# Nanobody design review: a GntR family transcriptional regulator

The target is a GntR family transcriptional regulator from Bacillales.

Target sequence: MFIQIEPLSNVPIYEQVTRQIIEGIARGDMGPGDTLPSVRSLAADLGVNMHTVNKSYHELEAKGIITIRAKSGAIIRSTEERALTPEQLQQIEKNLKPVVAEGMVLGATVDQIEHMMKKVFADLQLPAEGV

Starting nanobody, numbered sequentially rather than by an antibody scheme: QVQLVESVGGLVQPGDSLRLSCAASGPTANKYPVAWFRQVPGKEREFVSHINSRGRAEYADSVEGRFTISRDSAKRTVYLQMNTLAPEDTAAYYCAAGKKPILVPFLEHKYDSWGQGTLVTVSS

In silico complex, binder last:
Amino acid sequence: MFIQIEPLSNVPIYEQVTRQIIEGIARGDMGPGDTLPSVRSLAADLGVNMHTVNKSYHELEAKGIITIRAKSGAIIRSTEERALTPEQLQQIEKNLKPVVAEGMVLGATVDQIEHMMKKVFADLQLPAEGV
Amino acid sequence: QVQLVESVGGLVQPGDSLRLSCAASGPTANKYPVAWFRQVPGKEREFVSHINSRGRAEYADSVEGRFTISRDSAKRTVYLQMNTLAPEDTAAYYCAAGKKPILVPFLEHKYDSWGQGTLVTVSS
């Protein structure tokens, strides 16, 4: 997993960090039981304020993706610990709706949106079998 | 501590391929993140590629699409397959390993162990 910060982006830096960690976990770049660096270490490596990385880690913990460990960074939670709830699924659908609606207003067909979803899954998929 | 030994490099022609290996010894050596760096004499060392403990690869823009990093956990070895070599790829190549997850792979100080380097020459 490689985190790159775009300081001139419209996306807040903490959100860039959060998104890249989530996408990296989804791709299998890191997984259950792996550790993230301490807030201080990652902030130094990225050249950003510690509060920025701390905000990202707290967001990830609130989503149930990581467990923050005092002074020791964070651990990625196992799938058994992250069982998808109906409330989490509903929240994901709620977040997805505005993106789909924008596509529809711009003239995307249902077939185009479904195709984009397949491409997103392919981009996020890893070989299921590893060493 | 982890010890790293690069394969012998070589002299090749433009367009040729070459495969470097980085053999690691020591406890849990096959679980460490590994990177390749290179240095043209008189210049700063530069990032080439990184592979994490789960086998996920990152590449510098200058080598992406031409170079492939891989690992064989059973042999405790990381490989750098270099295709379509050009004179600009002439450098001393170093493998490096860290003991902790590395999320900014080009930062040399994140790597705790370094090989001695191996020279790759692409004739001009």

Every structure and every statement about binding here is a computed prediction, not a measurement.

## CDR3 at the target's N-terminus and Asp45 helix

The first candidate combines R56T in CDR2 with L103I and P105D in CDR3, and is predicted to bind much more weakly than the starting design, which remains the incumbent. Before mutation, binder Arg56 forms a salt bridge with target Asp29, and binder Pro105 rests on target Phe2. Binder Leu103 nestles among target Met1, Ile3, Pro37 and Leu42, with a backbone-to-backbone hydrogen bond to Ile3. The mutant cannot be placed reliably on the target, and no single mutation can be blamed.

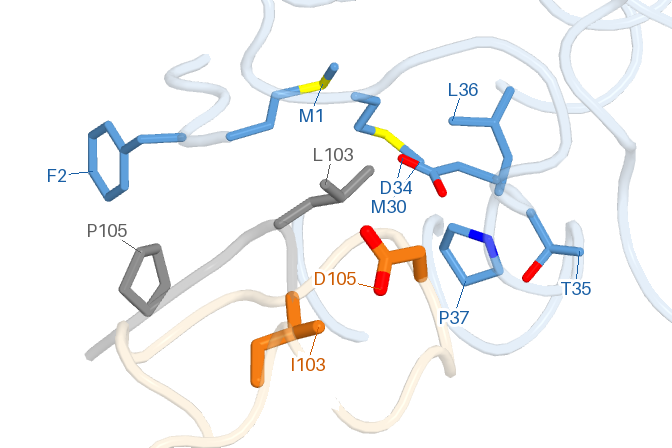
L103I and P105D near target Met1, Phe2 and Pro37, with old side chains in gray, new ones in orange and target residues in blue. In every panel, a dashed line is a polar contact in that particular model; the text follows the consensus of the predictions, so the two can differ.

With L107N in CDR3, predicted binding is much weaker. Binder Leu107 lies against Asp45 on a target helix, while the asparagine version has no dependable bound structure. Although aspartate is charged, the inference is that nonpolar bulk serves better here than a small amide.

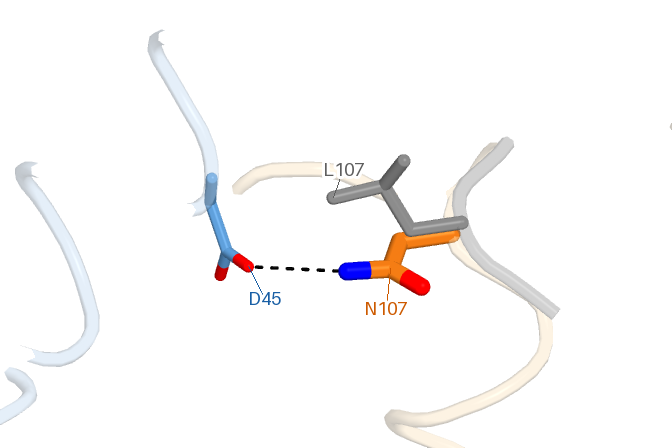
L107N beside target Asp45.

P105N is predicted to bind more weakly. Asparagine keeps proline's contact with target Phe2, but the surroundings shift. Binder Arg54 trades target Met30 and Gly31 for Gly28, binder Arg56 settles against target Arg27, and binder Ile102 gains a backbone hydrogen bond to target Met1. Proline's rigid ring may hold CDR3 in a shape that seats the whole nanobody better.

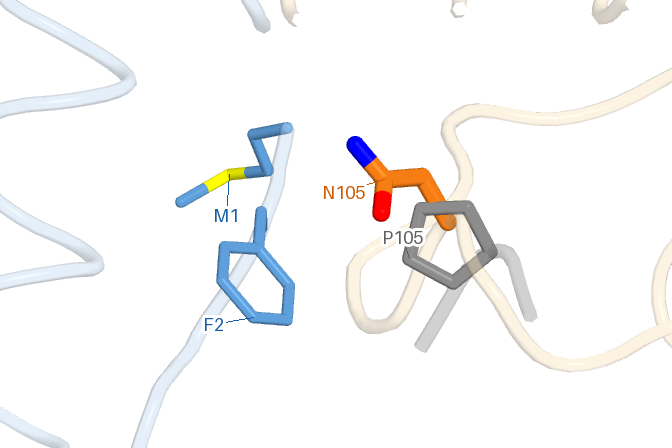
P105N beside target Met1 and Phe2.

The neighboring mutation V104P gives a candidate expected to bind much more weakly. Binder Val104 touches target Asp45 and Leu46, and no trustworthy placement emerges with proline. Proline removes a backbone hydrogen-bond donor and restricts the chain, which could distort the loop.

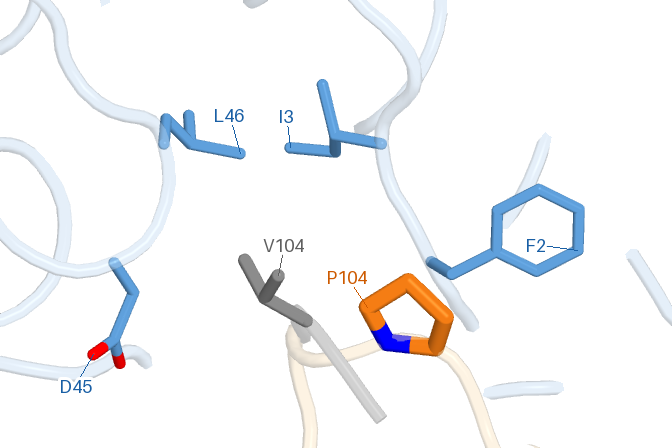
V104P with target Phe2, Ile3, Asp45 and Leu46.

Together, L103V, V104A and F106N make predicted binding much weaker. All three shrink hydrophobic binder side chains: Leu103 in its patch around target Ile3, Val104 on the target helix, and Phe106 against target Phe2. The new contacts are uncertain, so lost nonpolar surface is only a plausible explanation for the set.

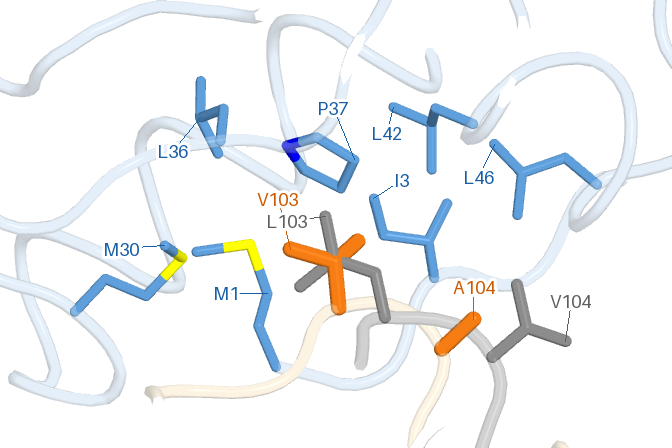
L103V and V104A among target Ile3, Pro37, Leu42 and Leu46.

## Across the site, from target Asp29 to Asp45

R56Y is predicted to bind about as tightly as the incumbent and is not kept. Binder Arg56 pairs with target Asp29 but also sits near the positive charge of target Arg27. Tyrosine gives up both interactions and lies against target Met1 and Asp29, while binder Glu58 no longer sits close to that aspartate. Relief from repulsion may offset the lost salt bridge.

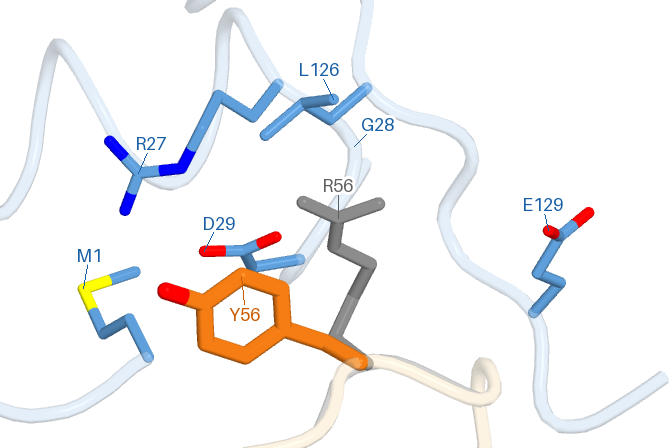
R56Y near target Met1, Arg27 and Asp29.

The candidate carrying only L103Y is computed to bind much more weakly. Leucine fits the nonpolar patch of target Met1, Ile3, Pro37 and Leu42, whereas tyrosine yields no reliable complex. Its flat ring or polar hydroxyl may suit that patch poorly.

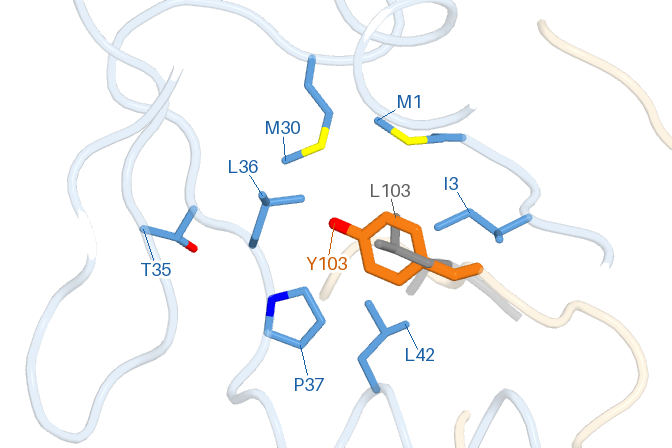
L103Y among target Met1, Ile3, Pro37 and Leu42.

Combining R54L, V104W and L107K leads to much weaker predicted binding. In the incumbent, CDR2's Arg54 lies along target Met30 and Gly31, hydrogen-bonds to the Pro32 backbone and forms a salt bridge with Asp34. Leucine cannot supply those polar interactions, and the other mutations add bulk and charge where the binder meets target Asp45 and Leu46. The mutant's placement is unresolved, and these effects cannot be separated.

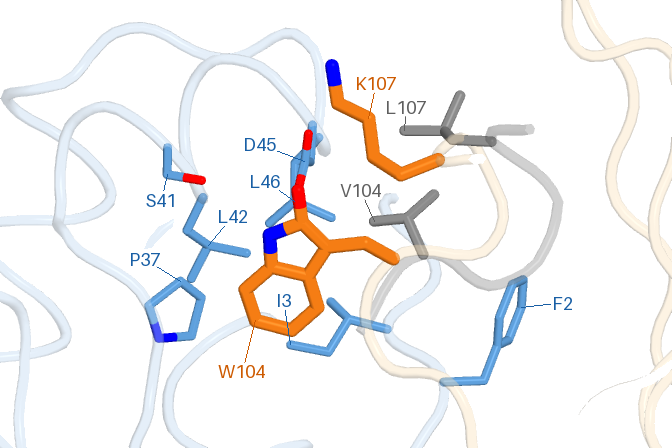
V104W and L107K near target Leu42, Asp45 and Leu46.

H109Y, in CDR3, is predicted to bind more tightly and becomes the incumbent. Binder His109 only grazes target Asp45, whereas tyrosine forms a hydrogen bond with it. The longer side chain probably brings a donor within reach of the carboxylate, which already has a salt bridge to binder Lys110.

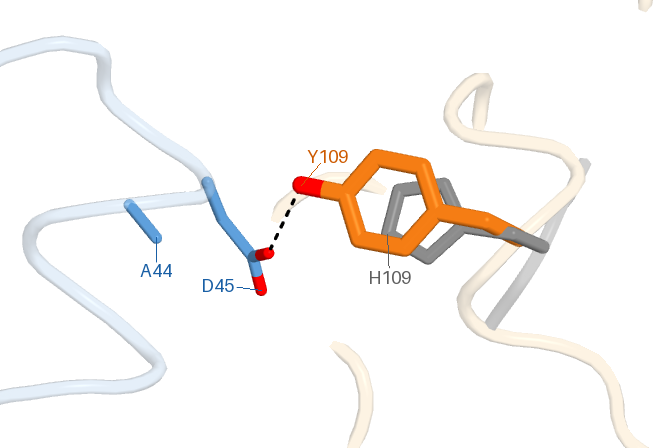
H109Y beside target Ala44 and Asp45.

## Around target Phe2 and Ile3

Added to the Tyr109 incumbent, R56Y, L103F and P105D are predicted to make it bind much more weakly. The old side chains contact target Asp29, the Ile3 patch and Phe2, respectively, and the new ones cannot be located with confidence. Since R56Y alone is about neutral in the starting design, suspicion falls on the ring at binder position 103, the charge at 105, or both.

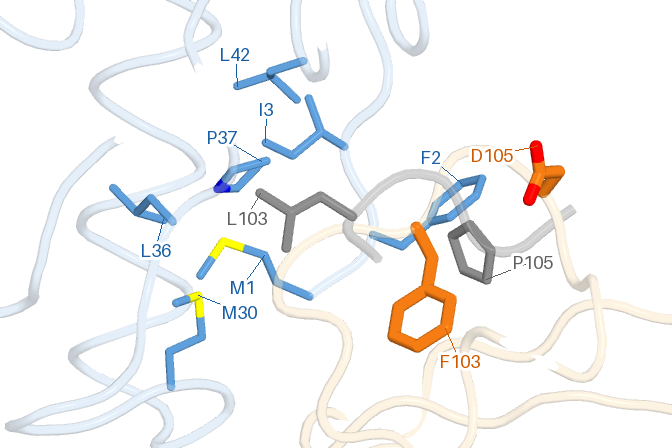
L103F and P105D near target Phe2, Ile3, Pro37 and Leu42.

F106Y leaves predicted binding essentially unchanged, and the incumbent stays. Either ring leans on target Phe2, which suggests that the aromatic surface does the work and the hydroxyl is simply tolerated.

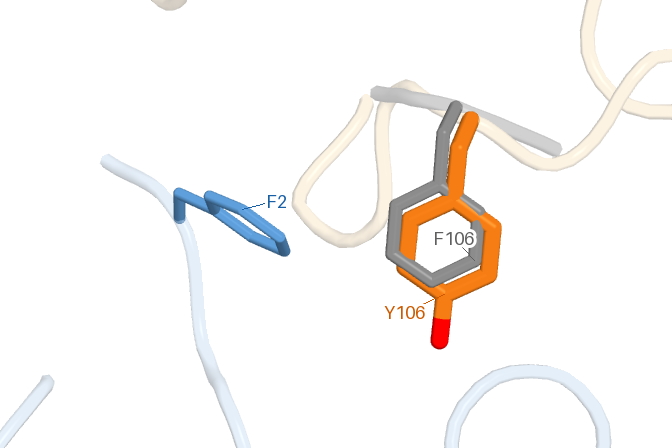
F106Y beside target Phe2.

A candidate with E58L, L103W and the reversion Y109H is expected to bind more weakly. Binder Leu58 keeps glutamate's contact with target Phe2 without its charge near target Asp29. Binder Trp103 retains leucine's contacts and also reaches target Ile21, Met30 and Leu36, so the patch can admit a large ring. However, binder His109 loses the hydrogen bond to target Asp45.

Elsewhere, binder Asn52 and Pro101 let go of target Asp29 and Met30, respectively, and binder His50 meets target Phe2. Binder Arg54 leaves target Gly31 and bonds to the backbones of Gly28 and Asp29. The reversion probably contributes to the decline, leaving tryptophan's own effect unknown.

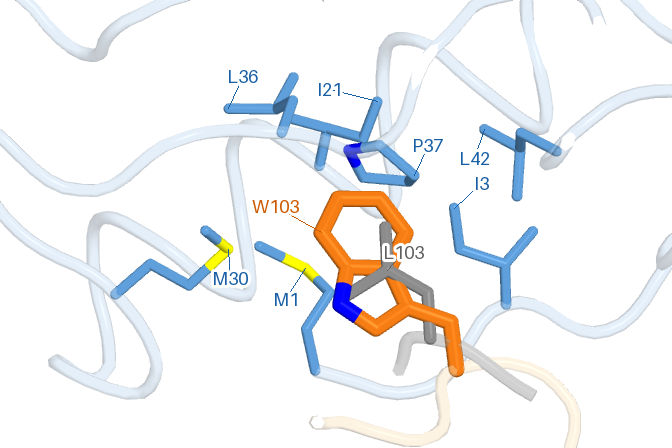
L103W among target Ile3, Ile21, Met30, Leu36 and Leu42.

Predicted binding is much weaker for L103V, P105L and F106T together. These shorten the binder side chain in the target's Ile3 patch and remove both CDR3 rings that meet target Phe2. No credible complex shows the new contacts, but a looser loop with a poorer fit is a reasonable guess.

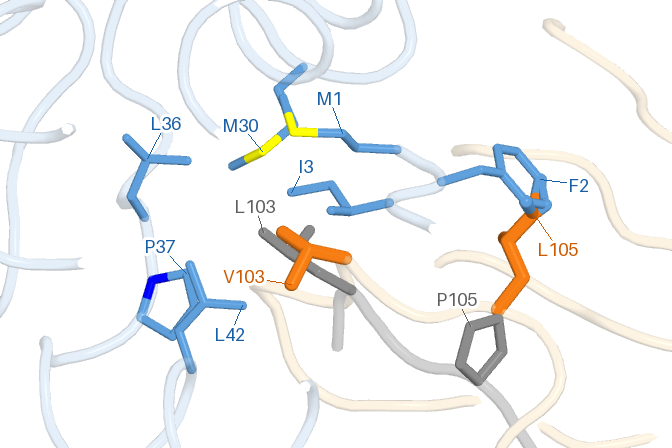
L103V and P105L near target Met1, Phe2, Ile3 and Pro37.

## The target's Met30 loop and its surroundings

The combination of R54H, P101Q and K110L is predicted to bind much more weakly. Binder His54 touches target Asp29 and hydrogen-bonds to Asp34, but lacks arginine's salt bridge and its contacts from Met30 to Pro32. Binder Gln101 meets target Met30 as proline does. Binder Leu110 stays against target Asp45, without lysine's salt bridge to it or hydrogen bond to target Ser41. The lost charge pairs are a likely cause, though neither is tested alone.

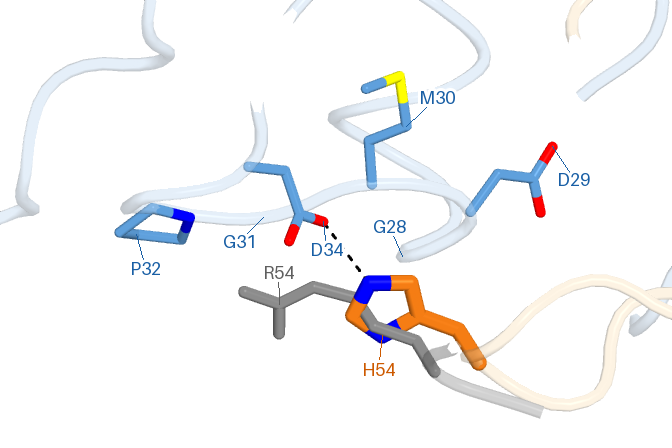
R54H near target Asp29, Met30, Pro32 and Asp34.

With P101Q, V104M and Y109M, the nanobody is computed to bind much more weakly. The original side chains contact target Met30, Asp45 and Leu46, and where their replacements sit is unclear. Methionine cannot reproduce binder Tyr109's hydrogen bond to target Asp45, which may explain part of the drop.

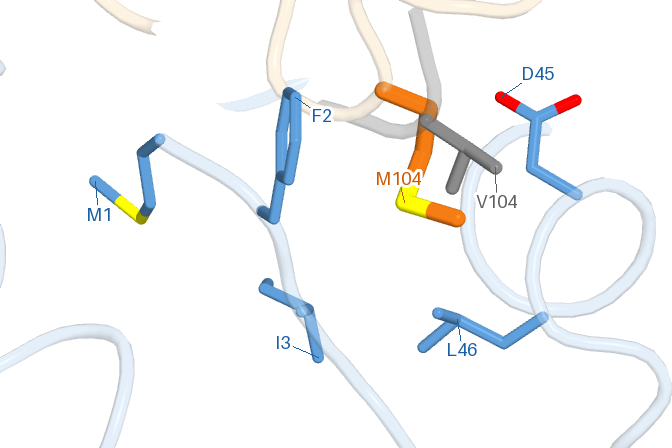
V104M with target Phe2, Ile3, Asp45 and Leu46.

N52D, R54K and F106Y jointly give much weaker predicted binding, with no well-defined complex. Binder Asn52 hydrogen-bonds to the backbone of target Asp29, and aspartate would remove its side-chain donor and bring negative charge toward an acidic residue. Lysine keeps binder Arg54's charge but lacks the reach and broad head that engage target Pro32 and Asp34. As F106Y alone changes little, the CDR2 pair is the likelier cause.

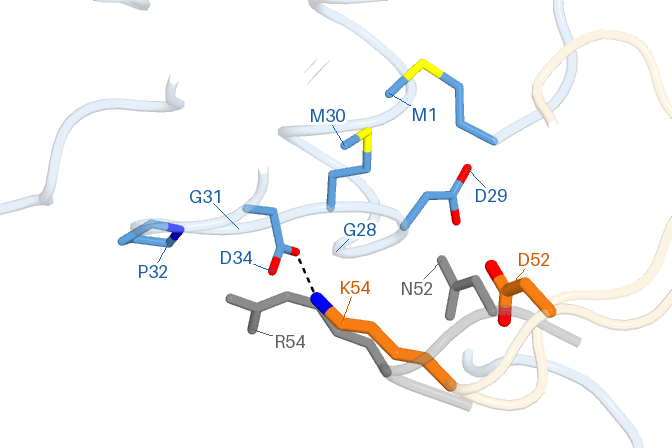
R54K and N52D near target Asp29, Met30, Pro32 and Asp34.

The candidate with A29V, E58Y and F106Y is predicted to bind more tightly, and all three mutations pass into the incumbent. Binder position 29, in CDR1, has no consistent target contact before or after, and binder Tyr106 still rests on target Phe2. Binder Tyr58 keeps its own Phe2 contact, replaces glutamate's repulsion of target Asp29 with a hydrogen bond, and both touches target Met1 and bonds to its backbone. That chemistry suggests a role for E58Y, but no candidate isolates it, so the gain belongs to the set.

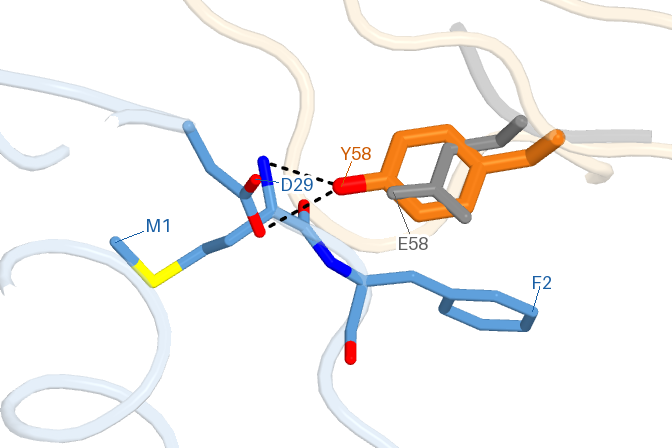
E58Y beside target Met1, Phe2 and Asp29.

## The interface as a whole

The best design overall carries A29V, E58Y, F106Y and H109Y. It is predicted to bind much more tightly than the starting nanobody, with moderate confidence in the modeled interface.

Final sequence: QVQLVESVGGLVQPGDSLRLSCAASGPTVNKYPVAWFRQVPGKEREFVSHINSRGRAYYADSVEGRFTISRDSAKRTVYLQMNTLAPEDTAAYYCAAGKKPILVPYLEYKYDSWGQGTLVTVSS

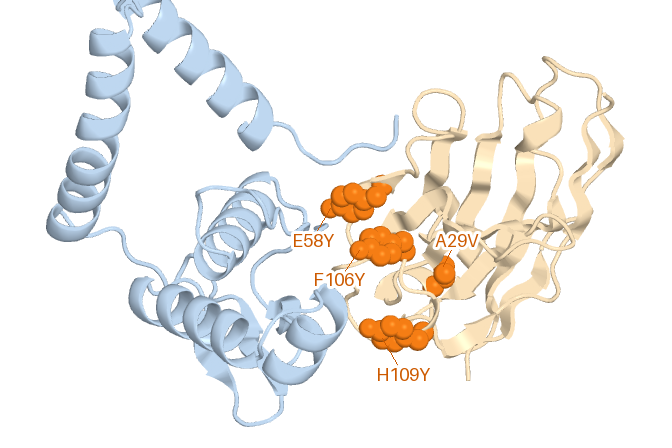
The whole final complex, with the target in pale blue, the binder in pale orange and side chains that differ from the start as orange spheres.

The predictions favor a nonpolar stretch of CDR3 flanked by partners for the target's aspartates. In that stretch, binder Leu103 occupies the patch of target Met1, Ile3, Pro37 and Leu42, while binder Val104 and Leu107 cover the helix around target Asp45. Target Phe2 is best served by proline at binder position 105 and either phenylalanine or tyrosine at 106.

Around this core, they favor positive charges and hydrogen-bond donors. Binder Tyr109 and Lys110 engage target Asp45, binder Arg54 pairs with target Asp34, and binder Asn52 and Tyr58 bond to target Asp29. Of these, only Tyr109 is supported by a single mutation. Binder position 56 accepts arginine or tyrosine.

The clearest changes to avoid in the binder are tyrosine at 103, proline at 104 and asparagine at 105 or 107, each predicted to weaken binding on its own. Combined mutations also argue, less directly, against shrinking CDR3's hydrophobic side chains, adding aspartate at 52 or 105, and replacing Arg54 or Lys110.